# Shaping a nanobody against a winged helix regulator

The target is a winged helix family transcriptional regulator from Chloroflexota, possibly a single domain of it: MECRLLAVLMRNAGEVLSRKYLMQEVWRTNFIDDTRTLEVHVCWLRKKIEEDPRRPRYLRTVRGKGYQFAIAN

The starting binder is a nanobody: QVQLQESGGGLVQAGGSLRLSCAASGSSVSHNAITWYRQAPGKQREWVATMFQYHPAFYASSVEGRFTLSRDNAKNTVYLQMNSLKPEDTAVYYCNLGEYYELYWGQGTQVTVSS

Predicted structure:
């Protein structure tokens, strides 16, 4: 699941991706009231790619909108 | 003034191997994520692999076990070792480096795998 999440993020690097979009692309589901799966996998992916997961450089939360892979900065 | 130069592409028979290089100038391969993408004619760009500075590399499922990233910090270069090549691996391969709100791309190197 992390590789699939990373693949979707990298395909759209720099773009803010909604939680709904990520659930559809990674888990192929329209049940967006169960976004806790996404949050757990984002947390786990940060542990694997960030120097400090509490201060993410790459996998950023965009409050109220979703997630973004910010390769630059 | 970040520049990336891919090399090492070519024509190879199925089952063969190639090693691609991505040489960087103006930025460091050791302090940034380096990513390989590929694009076959008429298809969307596909993520292949990413190397982060503090963690093992990540691979797309289609290449896992066959492709290996490595880094030579002294040469500021990332390598993609491609083994057990298949015709489906035929594409232009691009490396990129993300630095401060910009994605830098090389010119690409053609890999052609014949059956």
């Amino acid at each position: 699941m992390e590789c699939r999440l990373l693949a979707v993020l990298m395909r759209n690097a720099g773009e803010v991706l909604s939680r709904k979009y990520l659930m559809q692309e990674v888990w192929r589901t329209n049940f967006i009231d169960d976004t806790r799966t996404l949050e757990v996998h984002v947390c786990w992916l940060r542990k694997k790619i960030e120097e400090d997961p509490r201060r993410p450089r790459y996998l950023r939360t965009v409050r109220g909108k979703g997630y973004q892979f910010a390769i630059a900065n | 003034q970040v520049q990336l130069q891919e090399s090492g592409g070519g024509l190879v028979q199925a089952g063969g191997s190639l090693r691609l290089s991505c040489a960087a100038s103006g930025s460091s391969v050791s302090h940034n994520a380096i990513t390989w993408y590929r694009q076959a004619p008429g298809k969307q760009r596909e993520w292949v692999a990413t190397m982060f500075q503090y963690h093992p590399a990540f691979y797309a499922s289609s290449v896992e076990g066959r492709f290996t990233l490595s880094r030579d910090n002294a040469k500021n270069t990332v390598y993609l070792q491609m083994n057990s090549l298949k015709p489906e691996d035929t594409a232009v391969y691009y490396c990129n480096l993300g630095e401060y709100y910009e994605l830098y791309w090389g010119q690409g190197t053609q890999v052609t795998v014949s059956s």

The site includes the target's helical residues Leu6, Met10, Lys48 and Ile49, its strand residue Phe69, and loop residues such as Arg57, Tyr58 and Ile71. Numbering runs sequentially along each chain, not by an antibody scheme. Every structure and binding outcome here is computed, not measured.

Each step mutates the parent, the best nanobody so far, in its binding loops, CDR1 to CDR3.

## CDR1, CDR3 and the target's tail

The starting nanobody cannot be placed reliably on the target. What happens on mutating His31 to Phe and Thr35 to Met? Predicted affinity decreases, and both are dropped. The placement is still uncertain, so no contacts explain why.

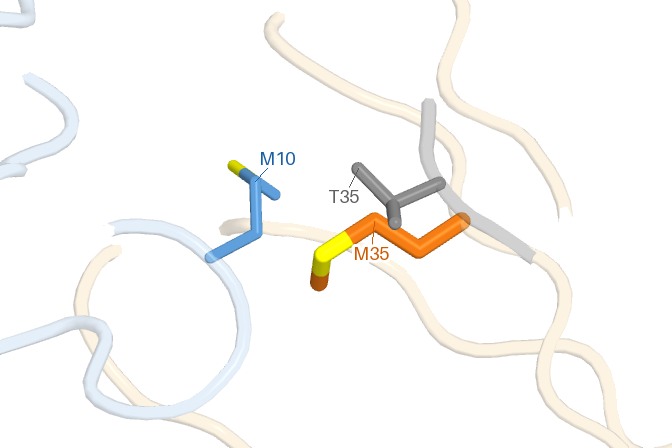
Thr35 to Met near target Met10, with the old side chain gray, the new one orange and the target blue. Here and below, any dashes link polar atoms that lie close in one sampled model; the text follows the consensus of the predictions, so the two can differ.

What about Glu102 to Arg and Leu103 to Phe, whose contacts are likewise unknown? Predicted affinity increases, making this the parent. Phe103 rests against target Ile71, while Arg102 grazes target Ile71 and Ala72. The ring may supply useful hydrophobic surface, though the charge reversal could also contribute.

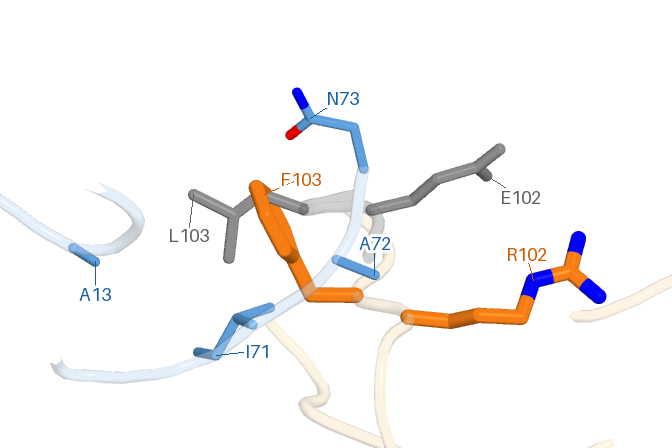
Leu103 to Phe and Glu102 to Arg, with target Ala13, Ile71, Ala72 and Asn73.

Binder Tyr101 packs against and hydrogen-bonds to target Arg60, and pairs backbones with target Ala72; Pro56 has no stable contact. How do Tyr101 to Gly and Pro56 to Arg fare? They come out ahead in the prediction and are kept. Gly101 only skims the target's tail, and Arg56 sits near the similarly positive target Lys48, so the contacts do not explain the gain.

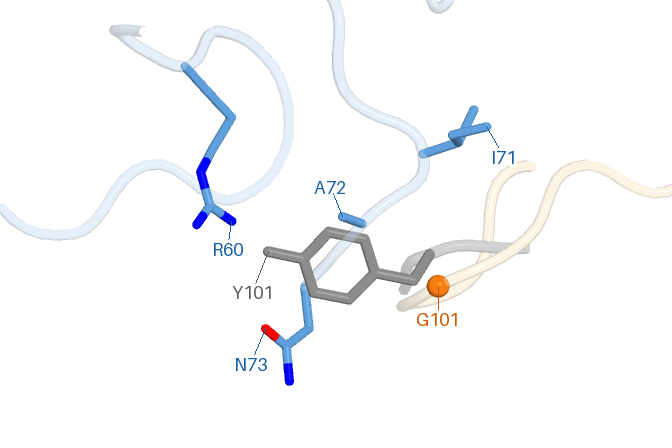
Tyr101 to Gly, with target Arg60, Ile71, Ala72 and Asn73.

## The surface around target Phe69

Binder Phe52 lies against target Ile49, Tyr58 and Phe69, and Thr35 against target Met10. What follows from Phe52 to Met with Thr35 to Met? Predicted affinity is lower, so the parent stays. Met35 still meets target Met10, and binder Thr50 and Phe58 gain contacts, but Met52 and Phe103 both lose target Phe69. A flexible chain may fill this patch less well than a ring.

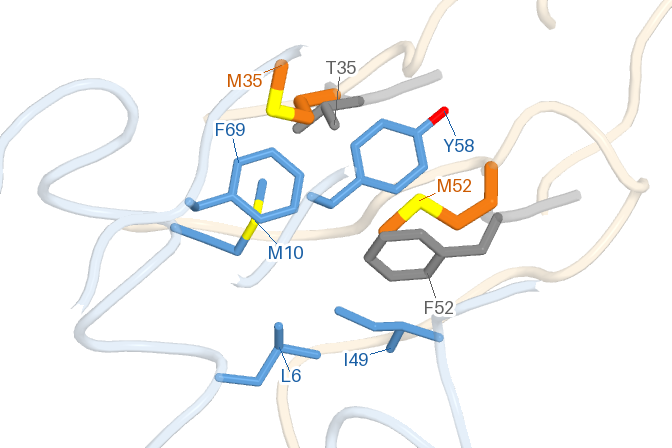
Phe52 to Met and Thr35 to Met, with target Leu6, Met10, Ile49, Tyr58 and Phe69.

Binder Phe103 covers target Phe69, Ala70 and Ile71, while His55 has no regular partner. What do Phe103 to Glu and His55 to Asp do? The pair is predicted to be deleterious and is discarded. Glu103 retains only target Ile71, and a carboxylate probably suits this nonpolar surface poorly.

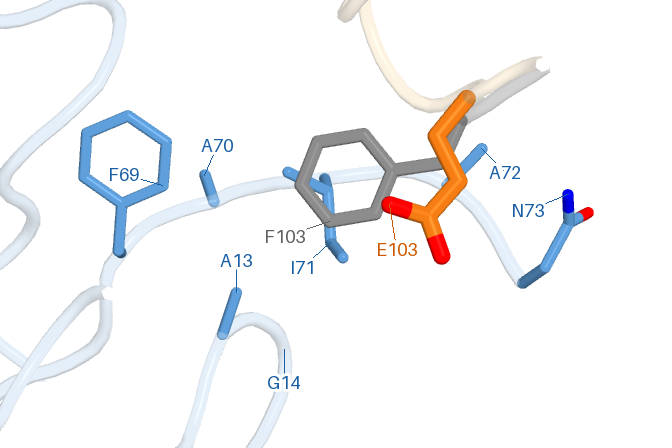
Phe103 to Glu, with target residues including Phe69, Ala70 and Ile71.

Binder Tyr100 leans on target Arg57, and Phe52 occupies its hydrophobic patch. Where do Tyr100 to Lys and Phe52 to Ile lead? Predicted affinity decreases sharply, and the parent stands. No reliable binding arrangement remains. Branched isoleucine may fit the patch badly, or lysine may repel the target arginine.

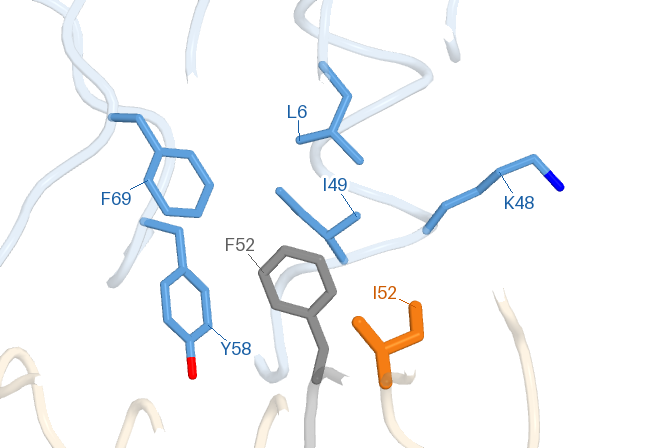
Phe52 to Ile, with target Leu6, Lys48, Ile49, Tyr58 and Phe69.

## Around target Arg57 and Tyr58

Binder His31 makes a backbone hydrogen bond with target Arg57, and Gln53 hydrogen-bonds to target Glu51. What comes of His31 to Asp and Gln53 to Pro? Together they are predicted to be beneficial, and both carry forward. Asp31 keeps the bond, Pro53 settles against target Tyr58, and binder Phe58 reaches target Lys48. An acid near arginine and a proline against an aromatic ring are both plausible contributors.

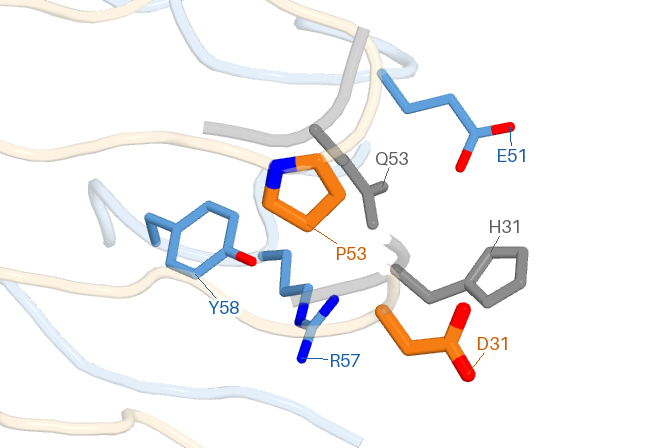
His31 to Asp and Gln53 to Pro, with target Glu51, Arg57 and Tyr58.

Binder Ala33 meets target Tyr58 through packing and a backbone hydrogen bond, while Phe103 touches target Ala13, Phe69 and Ile71. How do Ala33 to Tyr and Phe103 to Leu compare? They come out behind in the prediction and are dropped. Tyr33 spreads over target Met10, Tyr58 and Phe69 but loses the bond, and Leu103 merely brushes target Ala13. Either loss could outweigh the added packing.

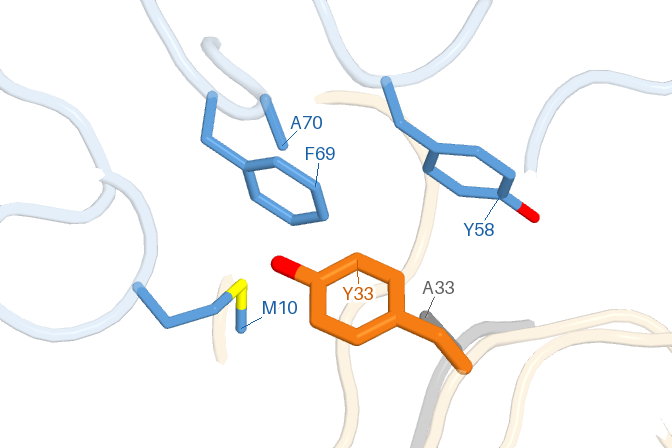
Ala33 to Tyr, with target Met10, Tyr58, Phe69 and Ala70.

What if Tyr100 to Asp replaces the ring resting on target Arg57, while Ile34 to Val trims a residue with no lasting contact? Predicted affinity is about unchanged, and the parent is retained. Asp100 only grazes target Ile71 and Asn73, which suggests that the tyrosine's packing is dispensable.

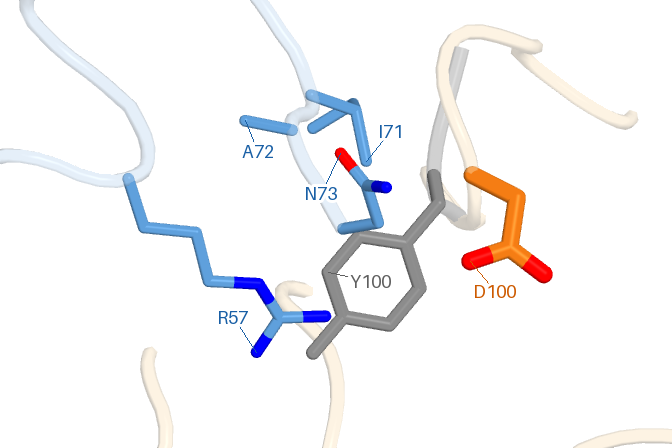
Tyr100 to Asp, with target Arg57, Ile71, Ala72 and Asn73.

Binder Ala33 and Phe52 both touch target Tyr58, and Phe52 also meets target Leu6, Ile49 and Phe69. What is the effect of Ala33 to Val with Phe52 to Ile? It is predicted to be severely damaging, and neither is kept. The nanobody again lacks a dependable placement. Ile52 is common to both such losses, making it the likelier cause, although it is not tested alone.

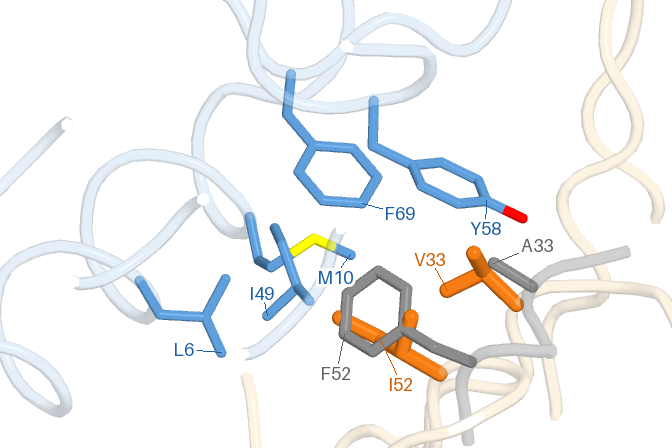
Phe52 to Ile and Ala33 to Val, with target Leu6, Met10, Ile49, Tyr58 and Phe69.

What about exchanging rings, with Phe52 to His on that patch and Tyr100 to Trp beside target Arg57? Predicted affinity is far lower, so the parent remains. There is no trustworthy complex to inspect. Histidine may be too small and polar for the patch, though tryptophan's bulk could also interfere.

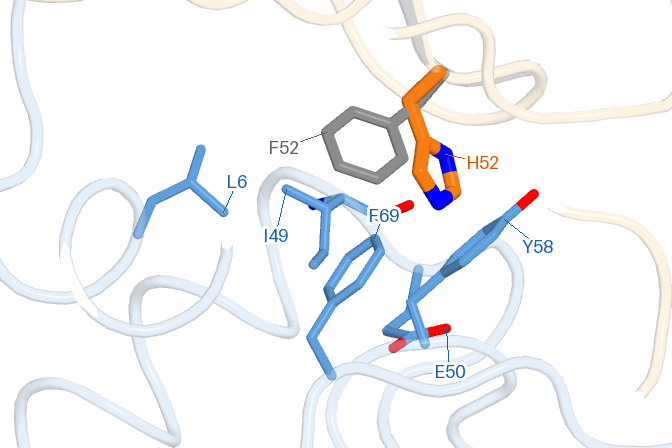
Phe52 to His, laid onto the parent's pose, with target Leu6, Ile49, Glu50, Tyr58 and Phe69.

## Target Lys48 and the surrounding surface

Binder Arg56 lies near the positive target Lys48, and Gly101 pairs backbones with target Ile71. Which way do Arg56 to Trp and Gly101 to Tyr move the design? It comes out behind in the prediction and is set aside. Trp56 packs against the lysine, but Tyr101 loses the backbone bond and just skims target Arg60, while Phe103 leaves target Ala13. Disturbing CDR3 may cost more than removing the like charge gains.

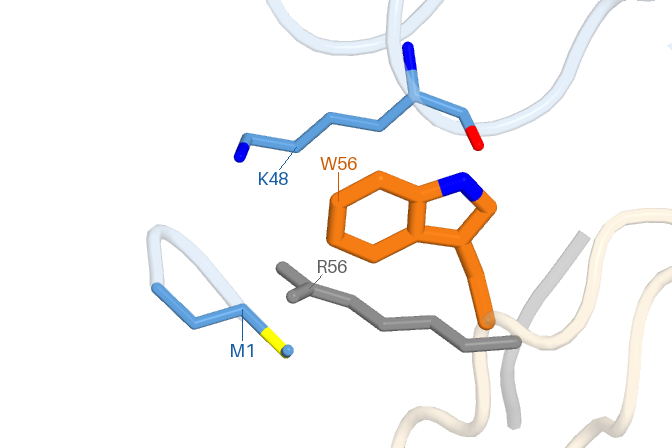
Arg56 to Trp, with target Met1 and Lys48.

Binder Tyr54 rests on target Glu51, and Glu99 brushes target Ile71. What do Tyr54 to Asn and Glu99 to Tyr bring? Predicted affinity is higher, giving a new parent. Asn54 hydrogen-bonds to the backbone of target Lys48, and Arg56 now packs against that residue. Tyr99 has no stable contact and Phe103 loses target Phe69, so the gain may arise in CDR2, though neither mutation is isolated.

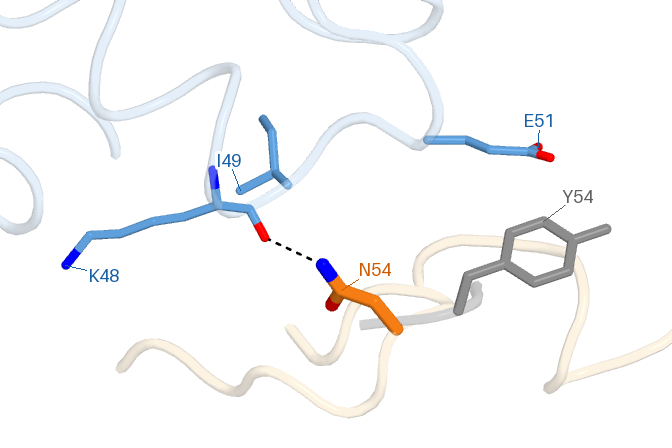
Tyr54 to Asn, with target Lys48, Ile49 and Glu51.

Neither Ser30 nor Ile34 consistently touches the target. How does the design respond to Ser30 to Arg and Ile34 to Val? The step is predicted to be neutral and is not adopted. The new residues find no partner either, which probably explains the indifference.

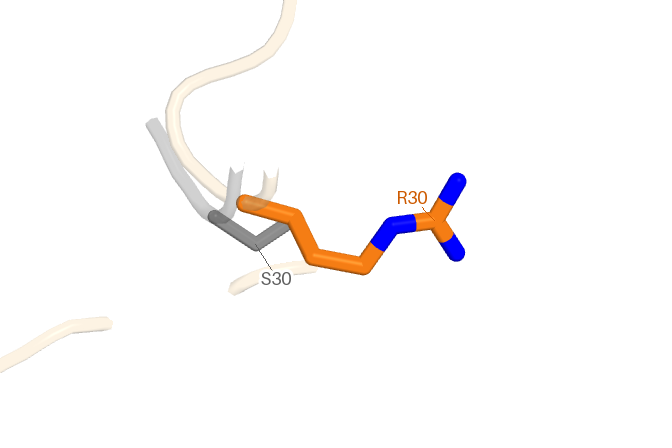
Ser30 to Arg, with no target residue close enough to draw.

Binder His55 and Ala57 also lack lasting contacts. What results from His55 to Gly and Ala57 to Glu? They are predicted to be advantageous and join the parent. Gly55 has no partner and Glu57 scarcely reaches target Met1, so contacts explain little. Glycine might ease the CDR2 turn.

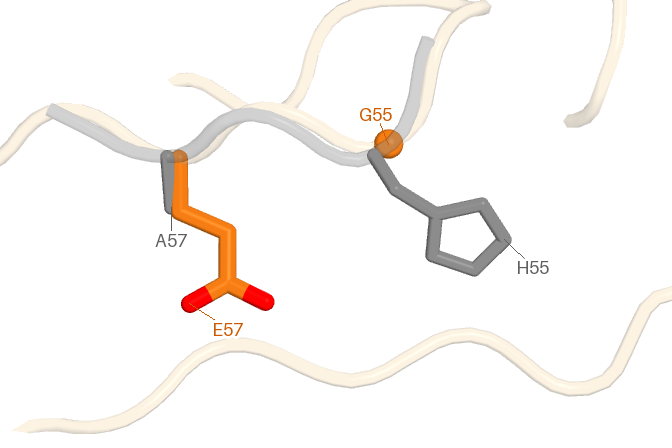
Ala57 to Glu and His55 to Gly, with no target residue near enough to show.

Binder Tyr59 grazes target Met1, and Gly101 now skims target Ile71, Ala72 and Asn73. What happens with Tyr59 to Asp and Gly101 to Met? The pair is predicted to be tolerated without clear gain, so the parent holds. Asp59 brushes target Cys3, Met101 stays loosely beside the tail, and Phe103 adds target Gly14. Such light contacts probably contribute little.

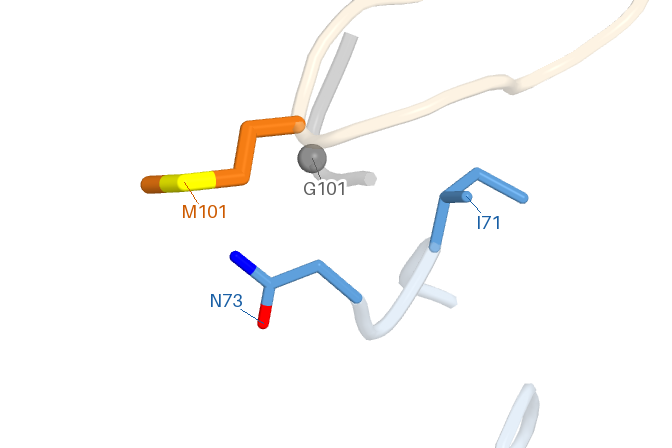
Gly101 to Met, with target Ile71 and Asn73.

Binder Arg56 now packs against target Lys48 and hydrogen-bonds to its backbone, while Phe52 still fills its patch. How do Arg56 to Glu and Phe52 to Tyr turn out? Predicted affinity decreases steeply, and both are rejected. Although glutamate complements lysine's charge, the nanobody can no longer be placed reliably. Burying tyrosine's hydroxyl may be costly, as may losing the arginine's contacts.

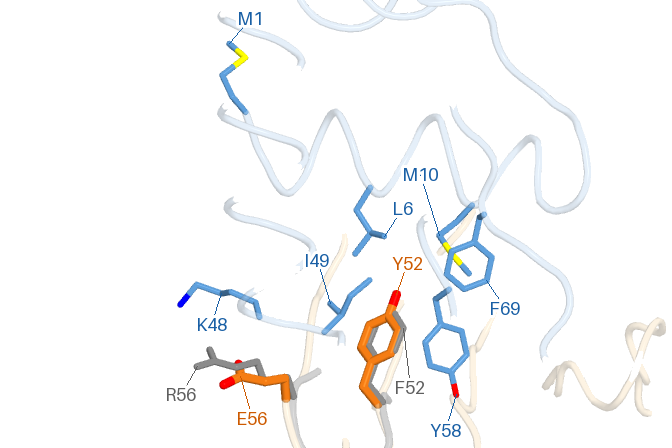
Phe52 to Tyr and Arg56 to Glu, with target residues including Leu6, Lys48, Ile49 and Tyr58.

Binder Pro53 lies on target Tyr58, and Phe103 on target Ala13 and Ile71. What do Pro53 to Gln and Phe103 to Trp yield? Predicted affinity is about the same, and the parent stays. Gln53 hydrogen-bonds to target Glu51 and Arg57, while Trp103 extends onto target Phe69 and Ala70. These additions may only offset the loss of proline's packing and rigidity.

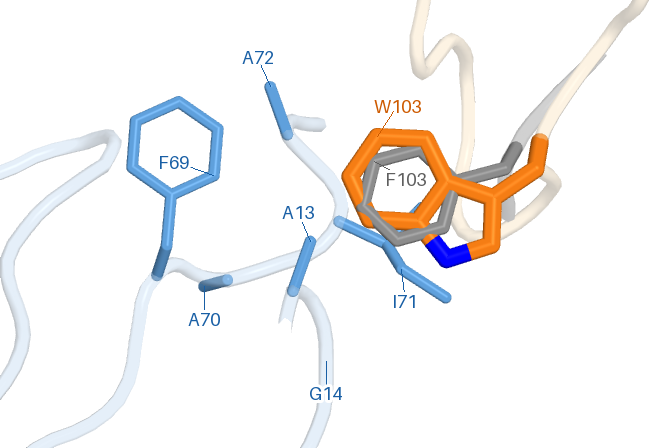
Phe103 to Trp, with target residues including Ala13, Phe69, Ala70 and Ile71.

## The whole interface

The best design comes out far ahead of the start in the prediction. Its new residues are Asp31, Pro53, Asn54, Gly55, Arg56, Glu57, Tyr99, Gly101, Arg102 and Phe103.

Its sequence is: QVQLQESGGGLVQAGGSLRLSCAASGSSVSDNAITWYRQAPGKQREWVATMFPNGREFYASSVEGRFTLSRDNAKNTVYLQMNSLKPEDTAVYYCNLGYYGRFYWGQGTQVTVSS

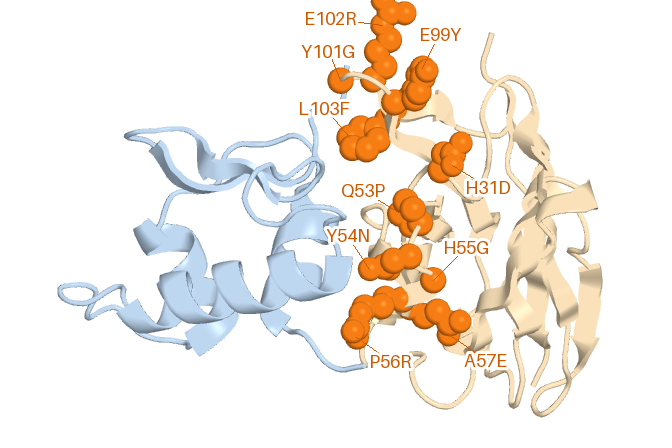
The final complex, with the target pale blue, the binder pale orange and side chains that differ from the start as orange spheres.

The predictions favor an aromatic center. Binder Phe52 sits against target Leu6, Ile49, Tyr58 and Phe69. Binder Phe58 covers target Met1, Cys3, Leu6, Leu45 and Ile49, and framework Trp47 covers target Leu6, Ala7 and Met10. Binder position 103 appears to want a large ring, Phe or Trp, against target Ala13 and Ile71.

Around this center, they favor hydrogen bonds, many involving backbone. Binder Asp31, Asn32 and a small Ala33 engage target Arg57 and Tyr58, binder Asn54 and Arg56 engage target Lys48, and framework Tyr37 and Glu64 reach target Met10 and Met1. Binder positions 30, 34 and 59 seem more permissive.

The predictions argue against a charged or smaller residue at binder position 103, bulk at 33 and tyrosine at 101, although each was tested only alongside another mutation. With the same caveat, they most strongly favor keeping Phe52: every variant with Met, Ile, His or Tyr there has lower predicted affinity.